Student: I'd like to understand a small three-helix binder made for a DUF3764 domain-containing protein, starting with its sequences.
Target: MAVTFVVNYEVKDFNIWKERFESNSENRDKAGIKATPYREIQDSNKVYVIGQAPSVEILQGMFGNPKFVELMKQAGVISEPNVVLLQNS
Starting binder: SNESALEVAERMIRLGRRKVARYSGQSAEGEGTEGLSPKAARLFRRFTRIVLNMFFIYLTMDVPREDFEAALERYLEDFDEEVRREFA

The predicted pose of the binder on its target:
């Protein structure tokens, strides 16, 4: 069952982040992931990625796992990501 | 080079299954946890989940492709050591 997600985090440089994010759209398409990037009106380096994944499996257990800290730093992420999983009503 | 990021993740999952099958003395044939002992299946499920989480991070947080692949390879190496220890 498809799941809606909201992921938000801070990035060091929004323009670098956005270019990389947009360049990865084909990989998201192949995985069945739809994702739209947003930024906060009052804080241009706080990004939100809102989208859908084909199942919850790809996201399960992700939050709080220290194995991902270094990977996220390599993406220019400078705060711990917040992830919310939502169901359709 | 011509592997999609999804194909890389799928290959890593297959390699993880081979590692756990090798050290637990079970067949490398089959999919998922098929034919694995409860202990081997538990280790493989956790490996699979972590690979899928790295893949999601790559897709949604715009990690450079080479960093994504390096993280998967490092984790596979760590997993190999863990499984070797668990079935020593």
């Amino acid at each position: 069952m498809a799941v809606t997600f909201v992921v938000n985090y801070e990035v060091k440089d929004f323009n670098i982040w956005k270019e990389r994010f947009e360049s990865n759209s084909e990989n998201r398409d192949k995985a069945g992931i739809k994702a739209t990037p947003y930024r906060e009106i009052q804080d241009s380096n706080k990004v939100y990625v809102i989208g859908q994944a084909p199942s919850v499996e790809i996201l399960q257990g992700m939050f709080g796992n220290p194995k991902f800290v270094e990977l996220m730093k390599q993406a220019g992420v400078i705060s711990e990501p917040n992830v919310v999983l939502l169901q359709n009503s | 080079s011509n592997e999609s990021a999804l194909e890389v993740a799928e290959r890593m999952i297959r390699l993880g299954r081979r590692k756990v099958a090798r050290y637990s003395g079970q067949s490398a044939e089959g999919e998922g946890t098929e034919g694995l002992s409860p202990k081997a299946a538990r280790l493989f499920r956790r490996f699979t989940r972590i690979v899928l989480n790295m893949f999601f991070i790559y897709l949604t947080m715009d990690v450079p492709r080479e960093d994504f692949e390096a993280a998967l390879e490092r984790y596979l190496e760590d997993f190999d050591e863990e499984v070797r220890r668990e079935f020593a």
How does the starting design sit?

Tutor: Its middle helix, helix 2, does most of the work. F56 lies against the target's F5, V7, I58, L59 and M62, and I57 against M62, F68, L71 and M72. N53's side chain hydrogen-bonds to the backbone of the target's I58 and Q60. Further along, Y58 and L59 meet N24, N27 and R28, and the loop after the helix, M61 to P64, continues across the surface. Helix 1 touches N27 through A5, and helix 3 adds D67 and Y75 at the edge. Every structure and every verdict here is computed from a modelled interface; none has been measured.

Student: Start with the loop, then. If you tried D62L in the binder, what outcome for binding would you anticipate?

Tutor: A decline, and a large one, is predicted. D62 packs against the target's W17, R20 and F21, and its side chain hydrogen-bonds to the backbone of F21. With L62 the model no longer places the residue with any confidence. Perhaps a bulky, greasy side chain is a poor match for a spot beside charged R20. The starting design remains the best design so far.

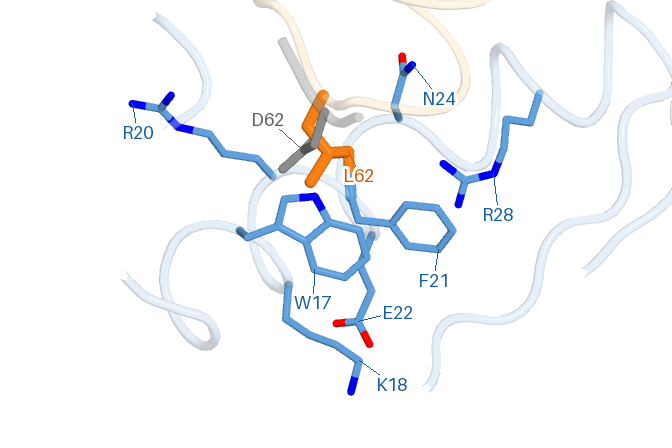
D62L in close-up, with the old side chain in gray, the new one in orange and target residues including W17, R20 and F21 in blue. The close-ups each come from a single predicted structure, whose polar contacts are dashed; the description keeps to bonds found in a majority of the models.

Student: Next door in the same loop, does V63W reduce binding to the target?

Tutor: No, the prediction is that it increases it. V63 rests on the target's L71 and A75; W63 rests on M72, A75 and V77. The neighbours rearrange too: M54 gains M72, M61 trades M72 for V77, and Y75 gains L71, while I50 loses F68 and I57 loses L71. The larger nonpolar surface may help on this greasy patch, though with so much shifting at once that is tentative. W63 is carried forward.

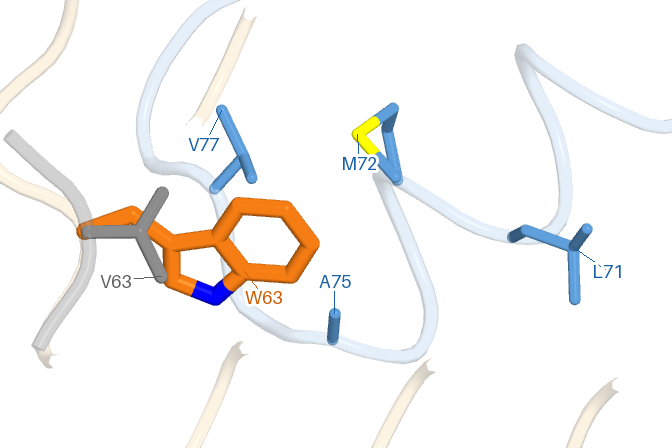
V63W in close-up, beside the target's L71, M72, A75 and V77.

Student: Now the end of helix 2. After L59H, does the binder bind the target more or less avidly?

Tutor: Far less avidly, by the prediction. L59 packs on the target's N27 and R28, and its backbone hydrogen-bonds to R28. H59 has no dependable placement in the model. Histidine is more polar than leucine and can carry positive charge, which may sit badly near R28. The edit is dropped, so the best design so far still has L59.

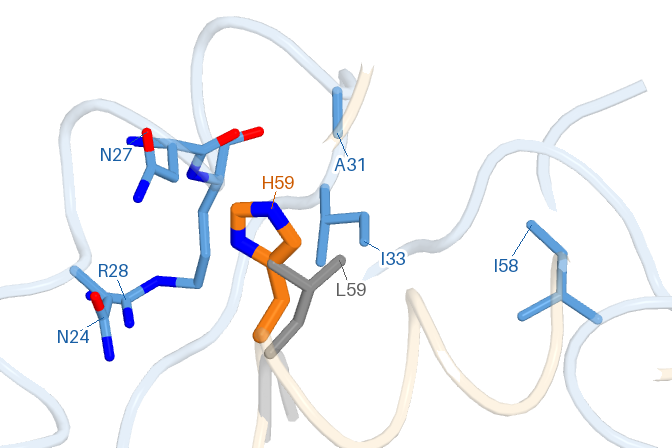
L59H in close-up, with the target's N24, N27 and R28 among the residues drawn.

Student: If you tried R49K+I50L in the binder, at the start of helix 2, what outcome for binding would you anticipate?

Tutor: A large decline is predicted. In the best design so far, R49 only grazes the target's E57 and Q60, while I50 packs on K67. Neither replacement settles into a reliable position. Both swaps look mild, since lysine keeps the positive charge and leucine stays greasy, so the contacts don't explain so large a drop. As the edits came together, neither can be blamed alone. R49 and I50 stay.

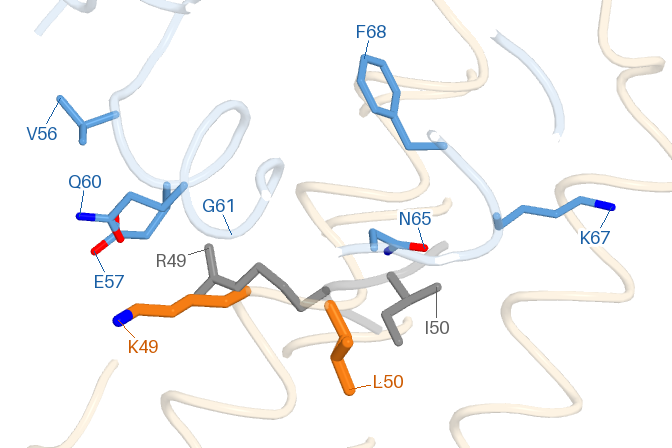
R49K+I50L in close-up, near the target's E57, Q60, K67 and F68.

Student: Back to the loop. Does D62G reduce binding to the target?

Tutor: No, binding is predicted to improve. D62 packs on the target's W17 and R20 in the current model; G62, with no side chain to offer, makes only faint contact with W17, R20 and A75. Around it, I50 regains F68, M61 regains M72, and W63 swaps M72 for L71, while M54 loses M72 and T60 loses F5. A residue this small may simply give its neighbours room to settle. G62 joins W63 in the best design so far.

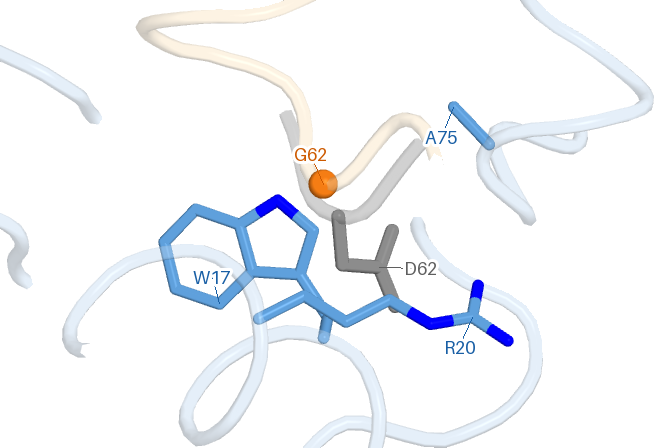
D62G in close-up, beside the target's W17, R20 and A75.

Student: In the middle of helix 2, after M54Y, does the binder bind the target more or less avidly?

Tutor: Less avidly, according to the prediction. Yet M54 packs on the target's F68 and L71, and Y54 packs on the same pair. The contacts don't show why the tyrosine fares worse, so I'd leave the cause open. M54 stays in the best design so far.

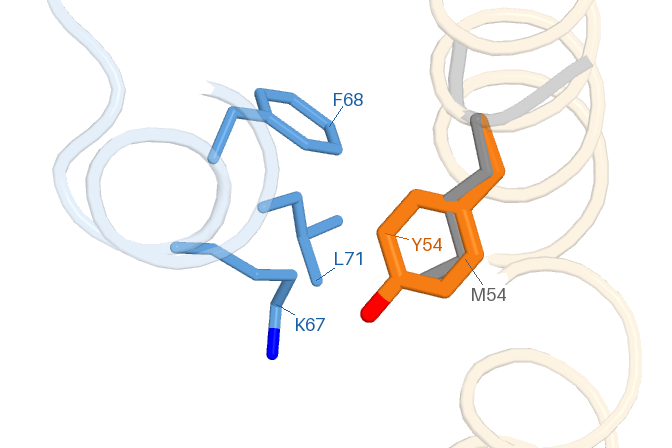
M54Y in close-up, facing the target's K67, F68 and L71.

Student: What about helix 1? If you tried M12I in the binder, what outcome for binding would you anticipate?

Tutor: A decline is predicted, although residue 12 has no steady contact with the target before or after. The changes are elsewhere: A5 loses its packing and backbone hydrogen bond to the target's N27, and F55 loses A31. L6 picks up A31 and P54, and R49 picks up G61. Any effect is presumably indirect, perhaps through a small shift of helix 1. M12 is kept.

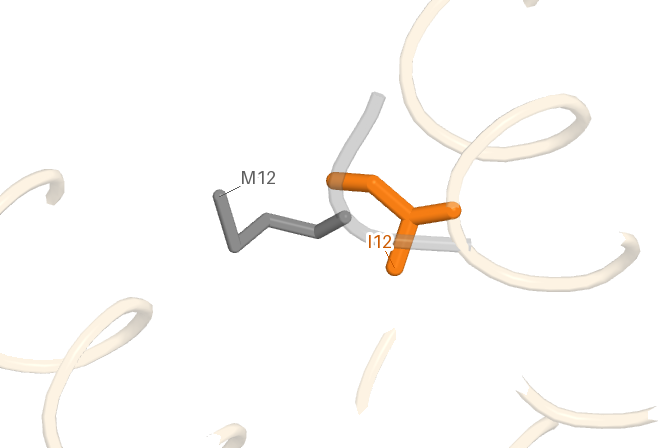
M12I in close-up, with no target residue near enough to be drawn.

Student: On the same helix, does E10Q reduce binding to the target?

Tutor: No, binding is predicted to hold. E10 has no steady contact with the target, and neither does Q10. The swap removes a negative charge but keeps a similar size, and away from the interface that probably matters little. With nothing gained, the best design so far keeps E10.

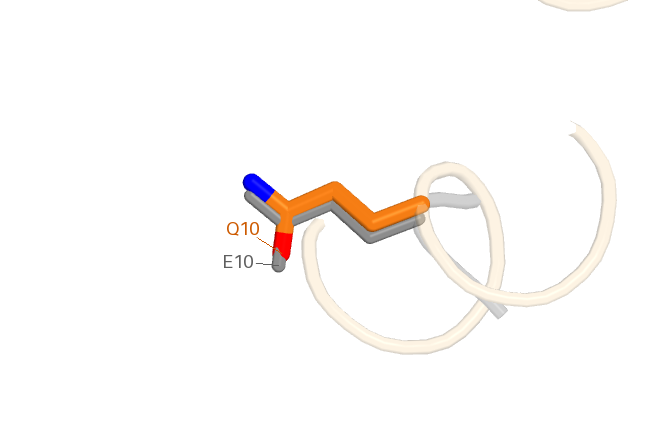
E10Q in close-up, with no target residue near enough to be drawn.

Student: Now the centre of helix 2. After F56I, does the binder bind the target more or less avidly?

Tutor: Less avidly, the prediction says. F56 spans the target's F5, V7, I58, L59 and M62. I56 holds L59 and M62 and adds I33, but lets go of F5, V7 and I58. Nearby, F55 loses I58 and I57 loses M62. Isoleucine is greasy too, but smaller and without an aromatic ring, so it probably covers less of this pocket. F56 stays.

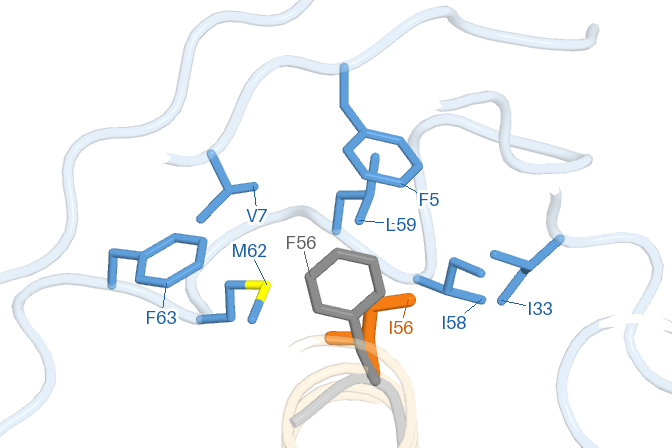
F56I in close-up, among the target's F5, V7, I33, I58, L59 and M62.

Student: And leucine there instead? If you tried F56L in the binder, what outcome for binding would you anticipate?

Tutor: A decline again, this time predicted to be large. L56 keeps I58, L59 and M62 but loses the target's F5 and V7, and F55 loses I58. Both replacements give up F5 and V7, which suggests that the aromatic ring's size matters. The contacts don't explain why leucine fares worse than isoleucine. The best design so far still has F56.

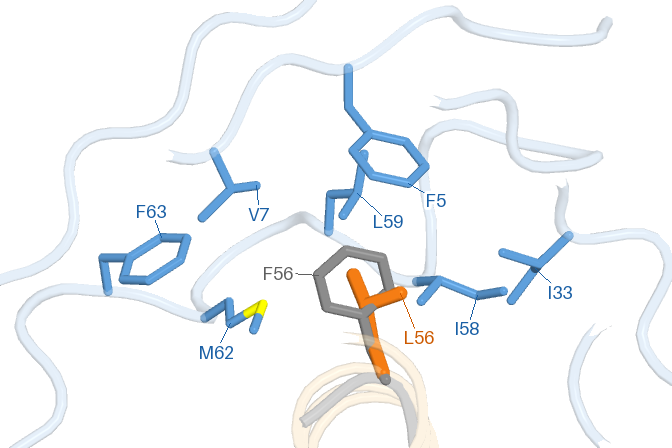
F56L in close-up, among the target's F5, V7, I58, L59 and M62.

Student: Does M54Y+F55L, a paired edit in helix 2, reduce binding to the target?

Tutor: No, the pair is predicted to increase it. Y54 packs on the target's F68 and L71, as M54 does. L55 keeps I58 but gives up A31, which L6 on helix 1 now covers. M54Y alone was predicted to weaken binding, so the tyrosine's effect seems to depend on its partner. Perhaps the smaller leucine makes room for it, but F55L hasn't been tried alone. Both edits are carried forward, alongside G62 and W63.

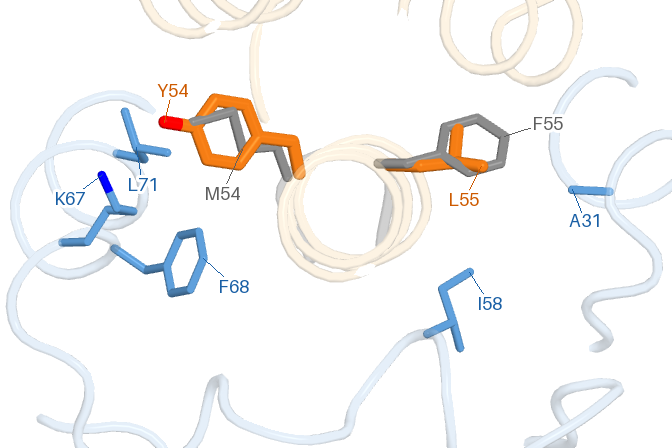
M54Y+F55L in close-up, beside the target's A31, I58, K67, F68 and L71.

Student: At the end of the loop, after P64E, does the binder bind the target more or less avidly?

Tutor: Apparently neither; predicted binding is about the same. P64 packs on the target's R20. E64 does too, and adds a salt bridge, while L59 gains N24. Opposite charges attract, but pulling them out of water has a cost, which may cancel the benefit. P64 remains in the best design so far.

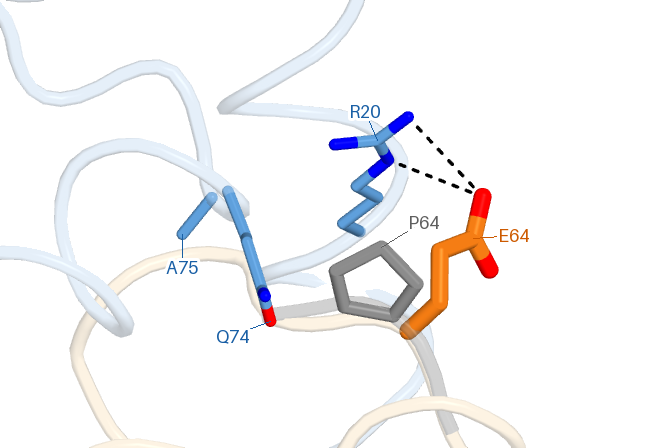
P64E in close-up, near the target's R20, Q74 and A75.

Student: If you tried Y54F+M61L in the binder, one edit in helix 2 and one in the loop, what outcome for binding would you anticipate?

Tutor: A decline is predicted. F54 keeps the target's F68 and L71. L61 keeps Y9 and M72, exchanges P81 for V77, and gains a backbone hydrogen bond to W17. Elsewhere, I50 loses K67, and W63 loses both its packing and its hydrogen bond with Q74. Those losses may contribute, but the result can't be assigned to either edit. Y54 and M61 stay.

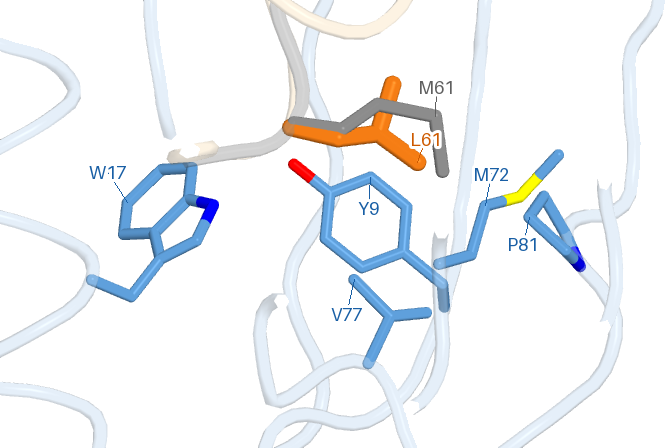
M61L in close-up, near the target's Y9, W17, M72, V77 and P81.

Student: The best design so far has changed since M12I came up. Does M12I reduce binding to the target now?

Tutor: No, binding is now predicted to hold. Residue 12 still lacks a steady contact with the target, and this time no other contacts change. The earlier drop therefore seems to depend on the surrounding design, not on a fixed need for methionine. As it brings no gain, M12 is kept.

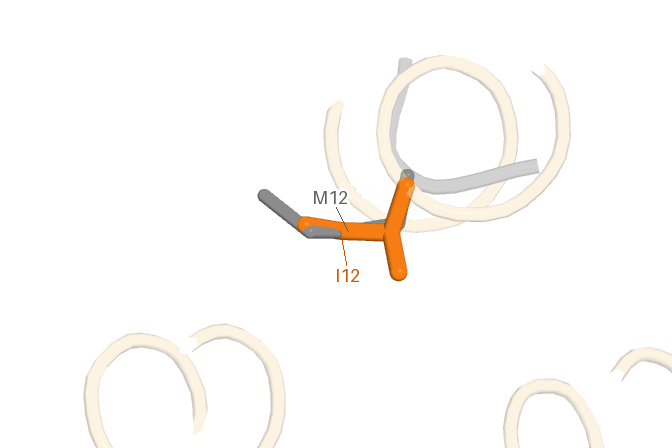
M12I in close-up on the newer design, with no target residue near enough to be drawn.

Student: Let's revisit the loop as well. After W63V, which restores the starting residue, does the binder bind the target more or less avidly?

Tutor: More avidly, by the prediction. W63 packs on the target's L71, Q74 and A75 and hydrogen-bonds to Q74; V63 keeps only L71 and A75. In exchange, M61 gains V77, A71 gains L71 and Y75 gains K67. The smaller side chain may let those neighbours sit closer. Tryptophan was favoured here earlier, before positions 54, 55 and 62 changed, so the preference appears to depend on context. V63 is back in the best design so far.

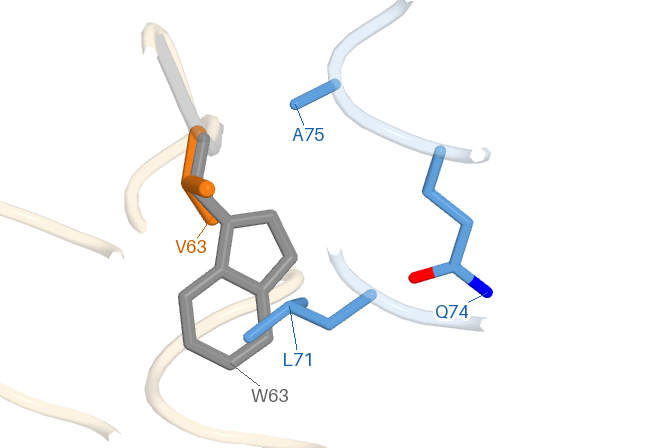
W63V in close-up, beside the target's L71, Q74 and A75.

Student: Near the end of helix 2, if you tried Y58D in the binder, what outcome for binding would you anticipate?

Tutor: A decline is predicted. Y58 packs on the target's N24 and hydrogen-bonds to it through both side chain and backbone; D58 keeps only the backbone bond. T60 gains F5, but G62 loses its backbone bond to R20, V63 loses A75 and A71 loses L71. Aspartate lacks tyrosine's broad aromatic surface, which probably counts here. Y58 stays.

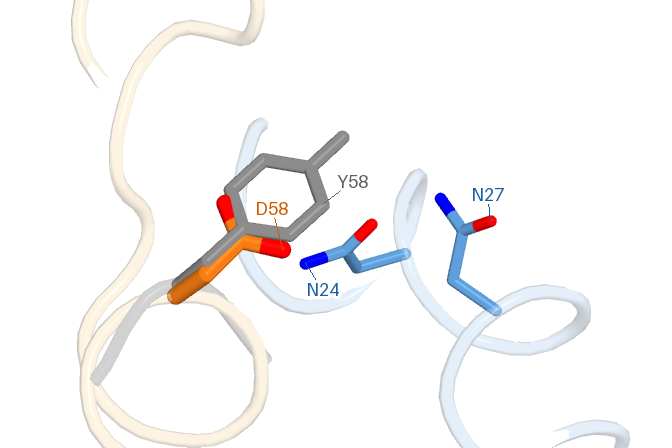
Y58D in close-up, facing the target's N24 and N27.

Student: So where does that leave the binder?

Tutor: The overall best carries M54Y, F55L and D62G, with V63 as it was at the start. It is predicted to bind far better than the starting design.
Final binder: SNESALEVAERMIRLGRRKVARYSGQSAEGEGTEGLSPKAARLFRRFTRIVLNYLFIYLTMGVPREDFEAALERYLEDFDEEVRREFA

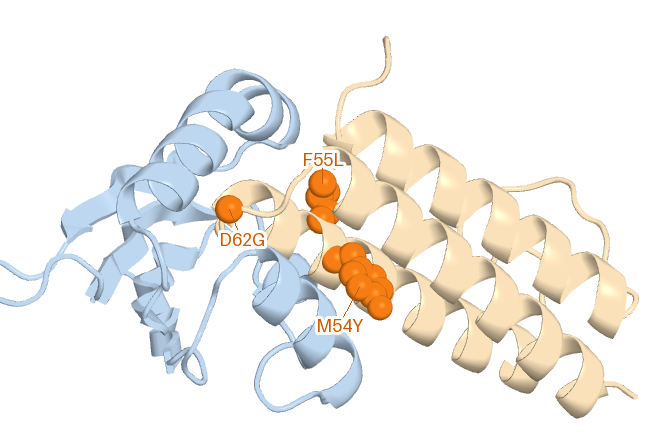
The whole final complex, with the target in pale blue, the binder in pale orange and the side chains that differ from the start as orange spheres.

Student: What does this target want from a binder, then?

Tutor: Above all, the predictions favor a greasy helix with an aromatic residue at its centre. F56 fills the pocket formed by the target's F5, V7, I58, L59 and M62, and neither isoleucine nor leucine replaces it well. Beside it, the modelled contacts of I57 and N53 look valuable, though neither was varied.

At position 54, tyrosine is favored together with L55, but not with F55. At 58, keep tyrosine against N24 and avoid aspartate. At 59, keep leucine near N27 and R28 and avoid histidine. R49 and I50 are best left as a pair, since changing both was costly and the cause is unresolved.

In the loop, the predictions favor glycine at 62, near W17 and R20, and disfavor bulky leucine. Position 63 wants a nonpolar side chain against L71 and A75, with the best size set by its surroundings; valine suits the final design. M61 is worth keeping, though its one replacement came with Y54F. At 64, a salt bridge to R20 brings no predicted gain. Away from the interface, E10Q makes little difference, while M12I shows that even a residue without target contacts can matter in one version of a design and not in another.